User: The target is an interleukin from Albula, and the binder is an antibody Fv, with its heavy (HC) and light (LC) chains each numbered sequentially.

Target: MSEGRRTKTSSCRLSAALSLLYLVVMPTVGAGGPIMCSHDLIGFVQYIMGKDKDMNSIEERLYTPEITDFEKCPYSTLNCFTKEMKVLMYHSTVEGIKEISKGLDLIPKQEDSVHCPQCEVHREKPVMAFLQTLEQIMQRMNAQSCR

Starting design: VH: QVQLQQSDAELVKPGASVKISCKASGYTQDDDYYHWAKQKPEQGLEWIGYIRPSSGKTKYNEKFKGKATLTADKSSSTAYMQLNSLTSEDSAVYFCKRAPLNHWGQGTTLTVSS VL: DIQMTQSPASLSVSVGETVTITCRASENIDLDLAWYQQKQGKSPQLLVYATARLADGVPSRFSGSGSGTQYSLKINSLQSEDFGSYYCQHADDTTITFGGGTRLEIK

The predicted pose of the binder on its target:
């Protein structure tokens, strides 16, 4: 008995009309469970990763938490990516970068339930590695938050 | 290494027009936003507007609509600002600034004198 | 339109002192704030961007902080070359707003 199930993306897709609702409403006040569902945010991250020449030309390195940091310290990790995205905006005007920054600004400003390290203790990595990790985290966040 | 070179100071009569240039060199990225700012003597900085040469997209501070016209030549990496119908209130130093890098030109002094 | 209120407008201090300049935004600006230094007759020079990131070559005696609507530039152990004017700047998508400036003078 074999199963060719492809479930990765279809359960989290939203129509264009509903994507704005999730960007505005899905940081649910008082819910405490899901963080945010955003297919647009992942789409912008993937788009700028495709700008290989532009992204690889940036010499600034960015503090880059790992996926395991997101699992232990989701809000501190997301806040670190939000802060570092502001830095990236000073080094590139590639379209999509400010949309990513705006999307990250919508993530709820909450404290994690454990003591979490400051953004600056994480390894500095090239922009492309930073974006690759951000993509992984956004995929994980959507898996937890989209229905 | 990166430089924004602005055109020389101008002394002009009221009612005239002037065109100030800003030439970029040393940048690895060819197409970025050019912003312009005004600074009157012993006063603060005031944003005028921007142009993105690749698309010709512009945006102006409402205060400068009709006063300033922003253009660019992407092949020469040069942005331009034309100021029209000059009055003594237009006497100032004008700066260009290129995004994303926060480098400023040296400024162009405009003196409008009857 | 976002307004930036910078204080103080001027400050008279001695070499070696610590200075704090503040900038208040009319609404949340989500860490999108930069600080510039301008010497008389020169163009502005970037000191701090993204609230707290030092620009290349800026001494560590400069530091930025803040969140939401309240931001600060701190200068520890002020040096003679630090006198001049300081401006905060917010840049959203397409617009730039400057604070009114702070003139830092030798006492």
């Amino acid at each position: 008995m074999s199963e060719g199930r492809r479930t990765k993306t279809s359960s989290c897709r939203l129509s264009a009309a509903l994507s704005l609702l999730y960007l505005v409403v899905m940081p649910t006040v008082g819910a405490g469970g899901p963080i945010m569902c955003s297919h647009d945010l992942i789409g912008f991250v993937q788009y700028i990763m495709g700008k290989d020449k532009d992204m690889n030309s940036i010499e600034e390195r960015l503090y880059t938490p790992e996926i395991t940091d997101f699992e232990k310290c989701p809000y501190s990790t997301l806040n670190c990516f939000t802060k570092e995205m502001k830095v990236l905006m000073y080094h590139s005007t590639v379209e999509g970068i400010k949309e990513i920054s705006k999307g990250l600004d919508l993530i709820p400003k909450q404290e994690d339930s454990v003591h979490c390290p400051q953004c600056e203790v994480h390894r500095e990595k090239p922009v492309m590695a930073f974006l690759q990790t951000l993509e992984q985290i956004m995929q994980r966040m959507n898996a937890q938050s989209c229905r | 290494q990166v430089q924004l070179q602005q055109s020389d100071a101008e002394l002009v009569k009221p009612g005239a027009s002037v065109k100030i240039s800003c030439k970029a060199s040393g940048y690895t990225q060819d197409d970025d936003y050019y912003h312009w700012a005004k600074q009157k003597p012993e006063q603060g900085l005031e944003w005028i507007g921007y142009i993105r040469p690749s698309s010709g997209k512009t945006k102006y501070n409402e205060k400068f609509k009709g006063k300033a016209t922003l253009t660019a030549d992407k092949s020469s990496s040069t942005a331009y600002m034309q100021l029209n119908s000059l009055t003594s209130e237009d006497s100032a130093v004008y700066f260009c600034k290129r995004a994303p890098l926060n480098h400023w030109g040296q400024g162009t002094t405009l003196t409008v004198s009857s | 339109d976002i307004q930036m209120t910078q204080s103080p407008a001027s400050l008279s201090v001695s070499v070696g002192e610590t200075v704090t300049i503040t900038c208040r935004a009319s609404e949340n600006i989500d860490l999108d704030l930069a600080w510039y230094q301008q010497k008389q007759g020169k163009s502005p020079q970037l000191l701090v961007y993204a609230t707290a990131r030092l620009a290349d070559g800026v001494p560590s005696r400069f530091s930025g902080s803040g969140s939401g609507t309240q931001y600060s530039l701190k200068i520890n152990s002020l040096q003679s070359e630090d006198f001049g004017s300081y401006y905060c700047q917010h840049a959203d998508d397409t617009t730039i707003t400057f604070g009114g400036g702070t003139r830092l003078e030798i006492k």

Reply: Every structure and binding outcome here is a prediction drawn from a modeled interface, not a measurement.

User: What does LC R53I do to the starting design?

Reply: It ranks far worse. In CDR-L2, LC R53 forms salt bridges with target E60 and E84 and rests against V87. With isoleucine, no reliable binding arrangement emerges, probably because a short, neutral side chain cannot pair with either glutamate. The starting design remains the baseline.

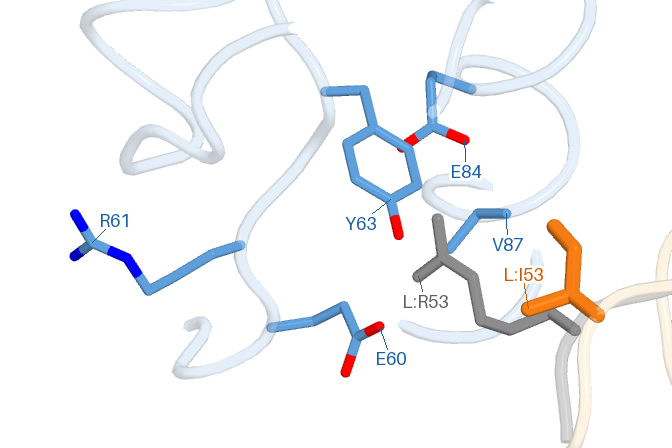
LC R53I is overlaid on the earlier pose near target E60, E84 and V87, with the old side chain gray, the new one orange and target residues blue. These views use one predicted model apiece and draw its polar contacts as dashes; only those that persist from model to model count as bonds in the text.

User: What about HC L101F, in CDR-H3?

Reply: This substitution is expected to reduce affinity sharply. The leucine only grazes target Y90 and H91, yet the phenylalanine mutant has no dependable placement. So little contact does not explain the loss, though the larger ring might disturb the loop.

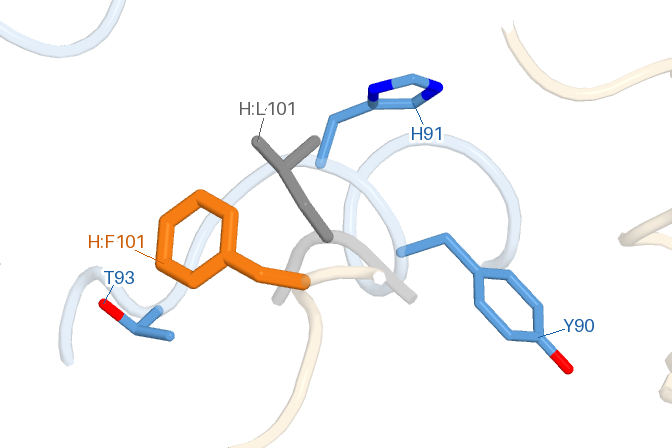
HC L101F is shown with target Y90, H91 and T93.

User: How does LC L31W fare?

Reply: It ranks better and becomes the baseline. Leucine at this CDR-L1 position touches only target K83, whereas tryptophan spreads across helical residues N79, T82 and K83. LC D30 also gains a salt bridge to target K109, while target K86 loses its backbone hydrogen bond with LC D30 and its salt bridge with LC D32. The broad ring's extra coverage plausibly outweighs those losses.

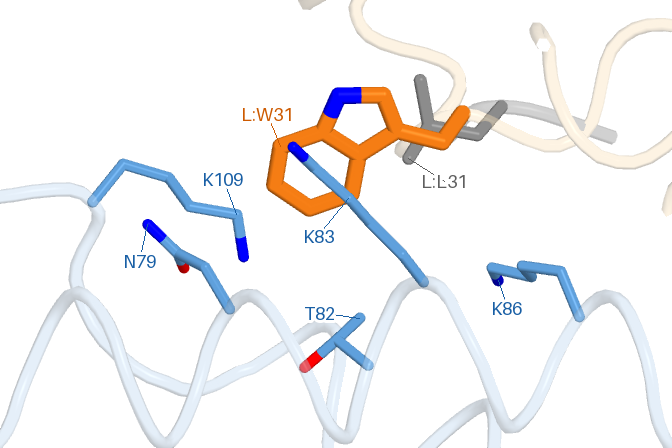
LC L31W is shown with target N79, T82, K83, K86 and K109.

User: With that tryptophan in place, what does HC P100E do?

Reply: Affinity is expected to drop. The CDR-H3 proline nestles against target Y90, H91, S92 and T93, where a helix gives way to a loop. Glutamate merely brushes three of them, although HC D32 gains contact with target T93. A flexible, charged chain seems to fit here less well than a compact ring.

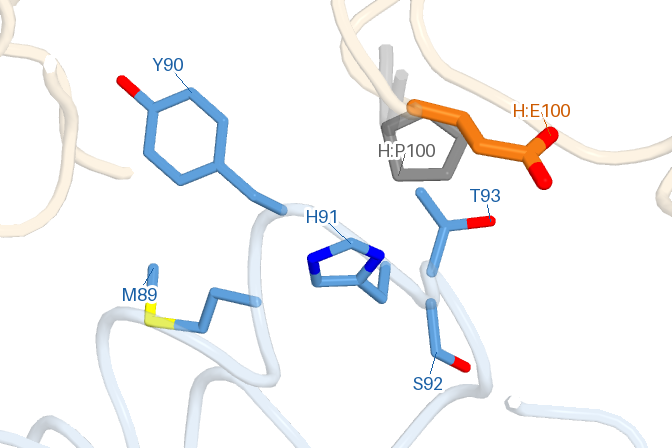
HC P100E is shown with target Y90, H91, S92 and T93.

User: And LC D30H?

Reply: This mutant is expected to enhance affinity, so the baseline now carries LC D30H+L31W. The CDR-L1 aspartate bridges to target K109 but also presses against the like-charged D105. Histidine gives up the bridge and keeps the D105 contact, which suggests that relieving the repulsion is worth more than the ion pair.

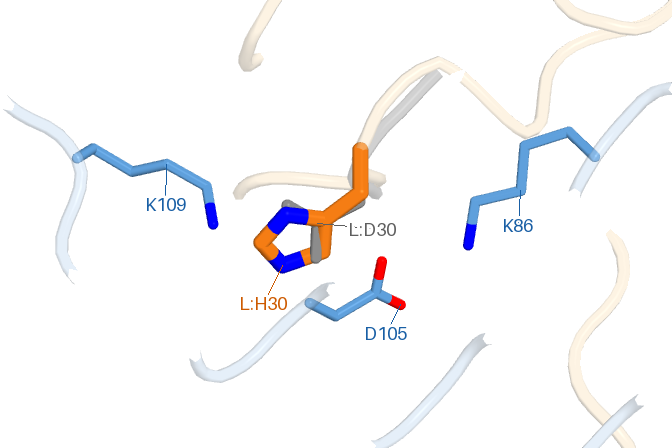
LC D30H is shown with target K86, D105 and K109.

User: What happens next door with LC D32E?

Reply: The ranking is essentially unchanged, and the baseline keeps its aspartate. Both side chains lie against target K86. The longer glutamate adds a salt bridge to it but also brings negative charge close to target D105, so the two effects may cancel.

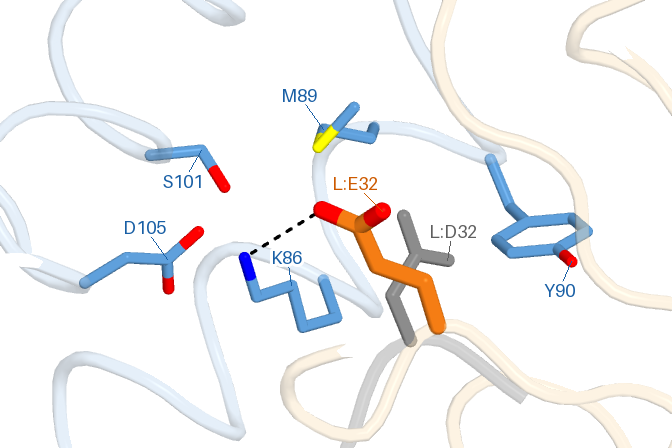
LC D32E is shown with target K86 and D105.

User: How does LC A50D compare with the baseline?

Reply: It ranks much worse. This CDR-L2 alanine sits against K86 and V87 on the target helix, and with aspartate the complex cannot be modeled with confidence. Despite the nearby lysine, the spot probably lacks the room or the water exposure that a carboxylate needs.

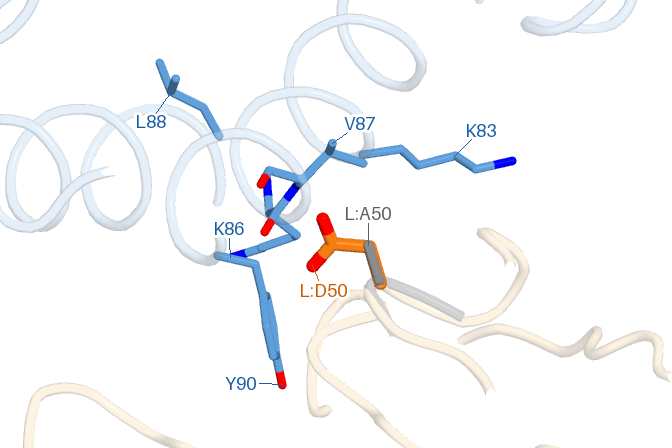
LC A50D is overlaid on the earlier pose near target K83, K86, V87 and Y90.

User: What about LC D92Y, in CDR-L3?

Reply: The mutant ranks worse. The aspartate has no persistent target contact, and tyrosine only skims target K86 and D105. Meanwhile, HC P100 loses its packing against target Y90, so the ring may shift the interface while adding little of its own.

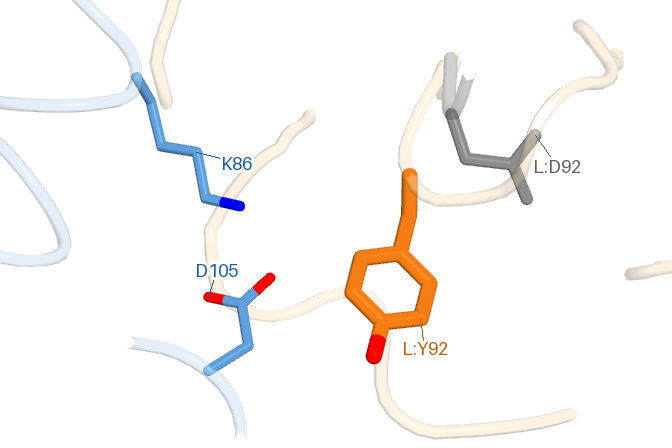
LC D92Y is shown with target K86 and D105.

User: What is the outcome for LC Y49D?

Reply: A large reduction in affinity is expected. Although it is a framework residue, LC Y49 lies against target V87, Y90 and H91 and hydrogen-bonds to H91. Aspartate yields no trustworthy bound structure, probably because a short, charged group cannot cover this largely hydrophobic and aromatic patch.

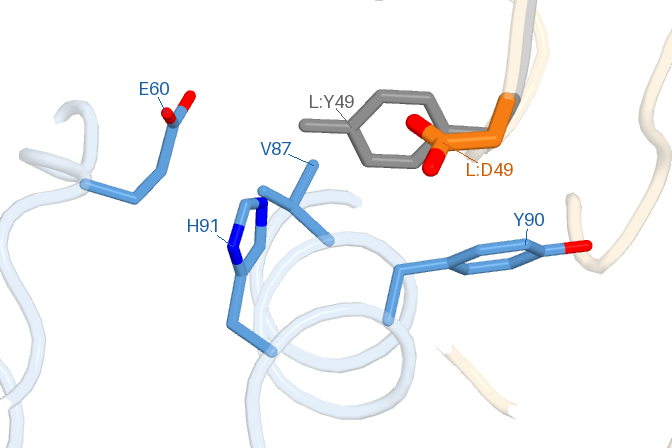
LC Y49D is overlaid on the earlier pose near target V87, Y90 and H91.

User: What if LC W31L restores the original leucine?

Reply: That ranks far below the baseline. Tryptophan covers target N79, T82 and K83, and without it the predicted placement becomes unreliable. This mutant differs from the starting design only by LC D30H, so the histidine's benefit appears to depend on having the tryptophan beside it.

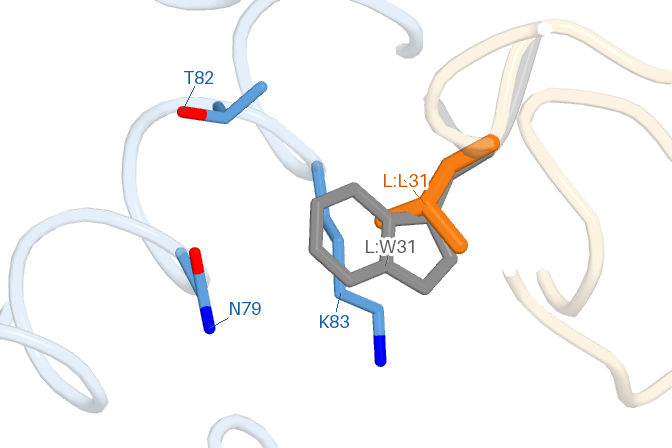
LC W31L is overlaid on the earlier pose near target N79, T82 and K83.

User: How does HC D32F do, in CDR-H1?

Reply: It is expected to reduce affinity. Aspartate and phenylalanine both make only glancing contact with target T93, so the ring adds no real packing. The contacts do not explain the decline.

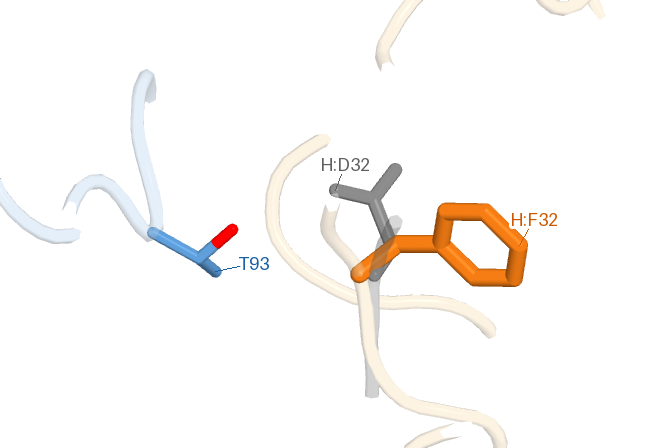
HC D32F is shown with target T93.

User: And LC Y49L?

Reply: Leucine ranks far worse than tyrosine. It still meets target V87 and Y90 but loses both the packing and the hydrogen bond with H91. Hydrophobic character alone appears insufficient here.

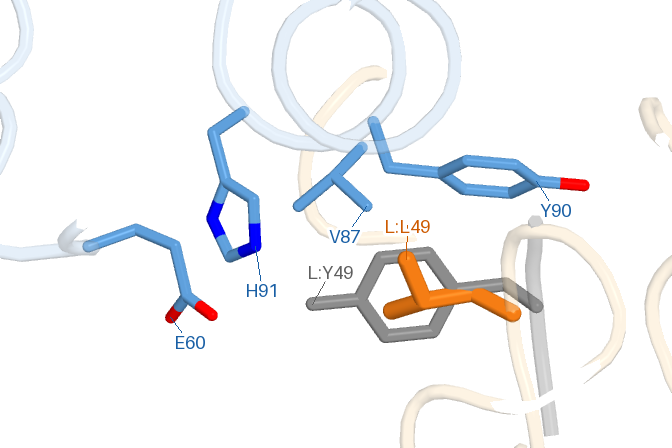
LC Y49L is shown with target V87, Y90 and H91.

User: What does LC Y49H give?

Reply: It is expected to reduce affinity greatly. Histidine retains contact with target V87 and Y90 and even hydrogen-bonds to H91, but it no longer packs against H91. The bond apparently cannot make up for a smaller, more polar ring.

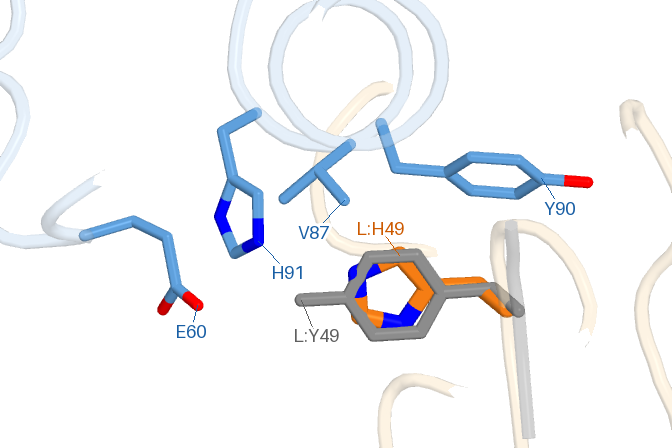
LC Y49H is shown with target V87, Y90 and H91.

User: How about HC P100W?

Reply: It ranks worse than the baseline. Tryptophan leans on target H91 and hydrogen-bonds to its backbone, but gives up the proline's packing with Y90, S92 and T93. HC Y33 also loses its contact with target T93. Together with the glutamate result, this suggests that proline's compact shape is what suits the site.

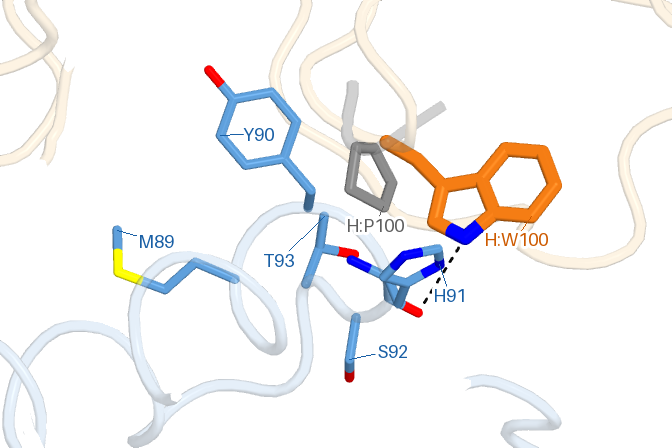
HC P100W is shown with target Y90, H91, S92 and T93.

User: Where does LC Y49V rank?

Reply: It ranks much worse. Of the tyrosine's three target partners, valine keeps only Y90, losing V87 and H91 along with the hydrogen bond. It is probably too short to span the patch.

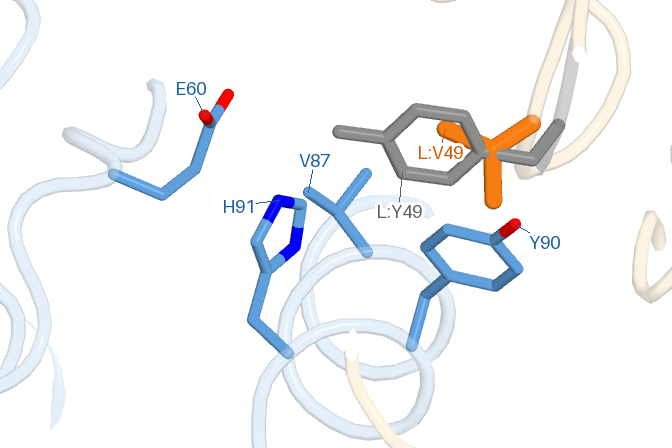
LC Y49V is shown with target V87, Y90 and H91.

User: What is predicted for LC A50E?

Reply: Affinity is expected to fall steeply. Glutamate, like aspartate, leaves the complex without a convincing arrangement, whereas alanine tucks against target K86 and V87. Extra reach does not rescue an acid here, though these two mutants cannot separate the cost of size from that of charge.

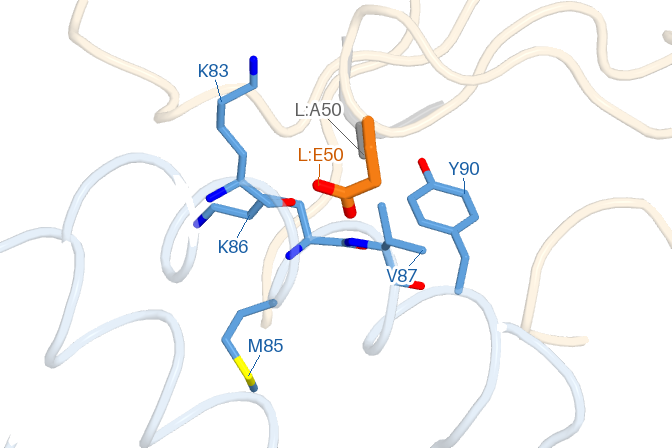
LC A50E is overlaid on the earlier pose near target K83, K86, V87 and Y90.

User: And LC Y49F?

Reply: It ranks worse, though by less than the other substitutions at this position. Phenylalanine preserves the packing against target V87, Y90 and H91 and loses only the hydrogen bond. That suggests the six-membered ring does much of the work, with the hydroxyl adding a further contribution. The baseline keeps its tyrosine.

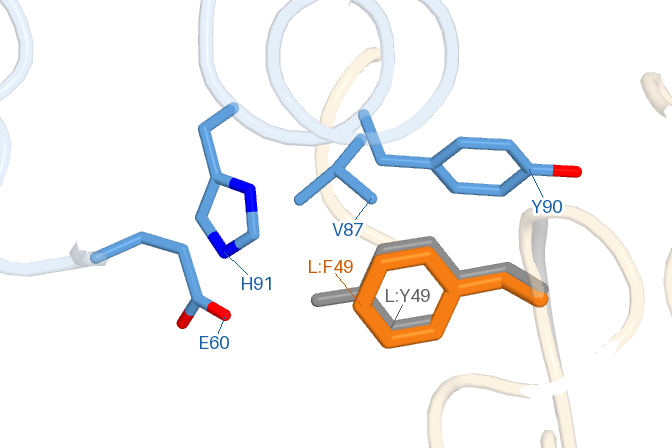
LC Y49F is shown with target V87, Y90 and H91.

User: Which design is best overall?

Reply: LC D30H+L31W, with the HC unchanged, ranks far better than the starting design, and its interface is predicted with confidence.

Final design: VH: QVQLQQSDAELVKPGASVKISCKASGYTQDDDYYHWAKQKPEQGLEWIGYIRPSSGKTKYNEKFKGKATLTADKSSSTAYMQLNSLTSEDSAVYFCKRAPLNHWGQGTTLTVSS VL: DIQMTQSPASLSVSVGETVTITCRASENIHWDLAWYQQKQGKSPQLLVYATARLADGVPSRFSGSGSGTQYSLKINSLQSEDFGSYYCQHADDTTITFGGGTRLEIK

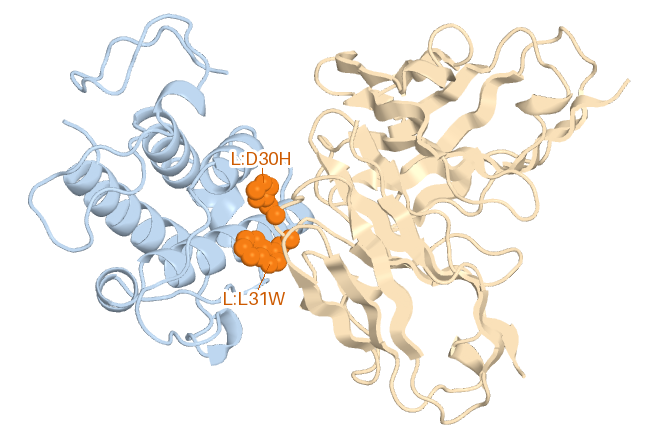
The whole final complex is shown with the target pale blue, the binder pale orange and the side chains that differ from the start as orange spheres.

User: What does this target want from a binder?

Reply: The predictions favor close coverage of the target's helical surface from N79 to H91. That means a broad tryptophan at LC 31 over target N79, T82 and K83, a small alanine at LC 50 against K86 and V87, and a tyrosine at LC 49 that both covers V87, Y90 and H91 and hydrogen-bonds to H91. At HC 100, they favor a compact proline against target Y90 through T93.

Around this core, they favor arginine at LC 53 to pair with target E60 and E84, and histidine over aspartate at LC 30 beside target D105, provided LC W31 is present. Either acid serves at LC 32. The model also shows salt bridges from LC D93 to target K102 and from HC R52 to target E95, though no mutant tests them.

The predictions disfavor acids at LC 49, LC 50 and HC 100, smaller side chains at LC 31 and LC 49, and losing the arginine at LC 53. They also disfavor the large rings tried at HC 32, HC 100, HC 101 and LC 92. Added bulk helps only at LC 31 and its neighbor LC 30, where the new rings have target surface to lie against.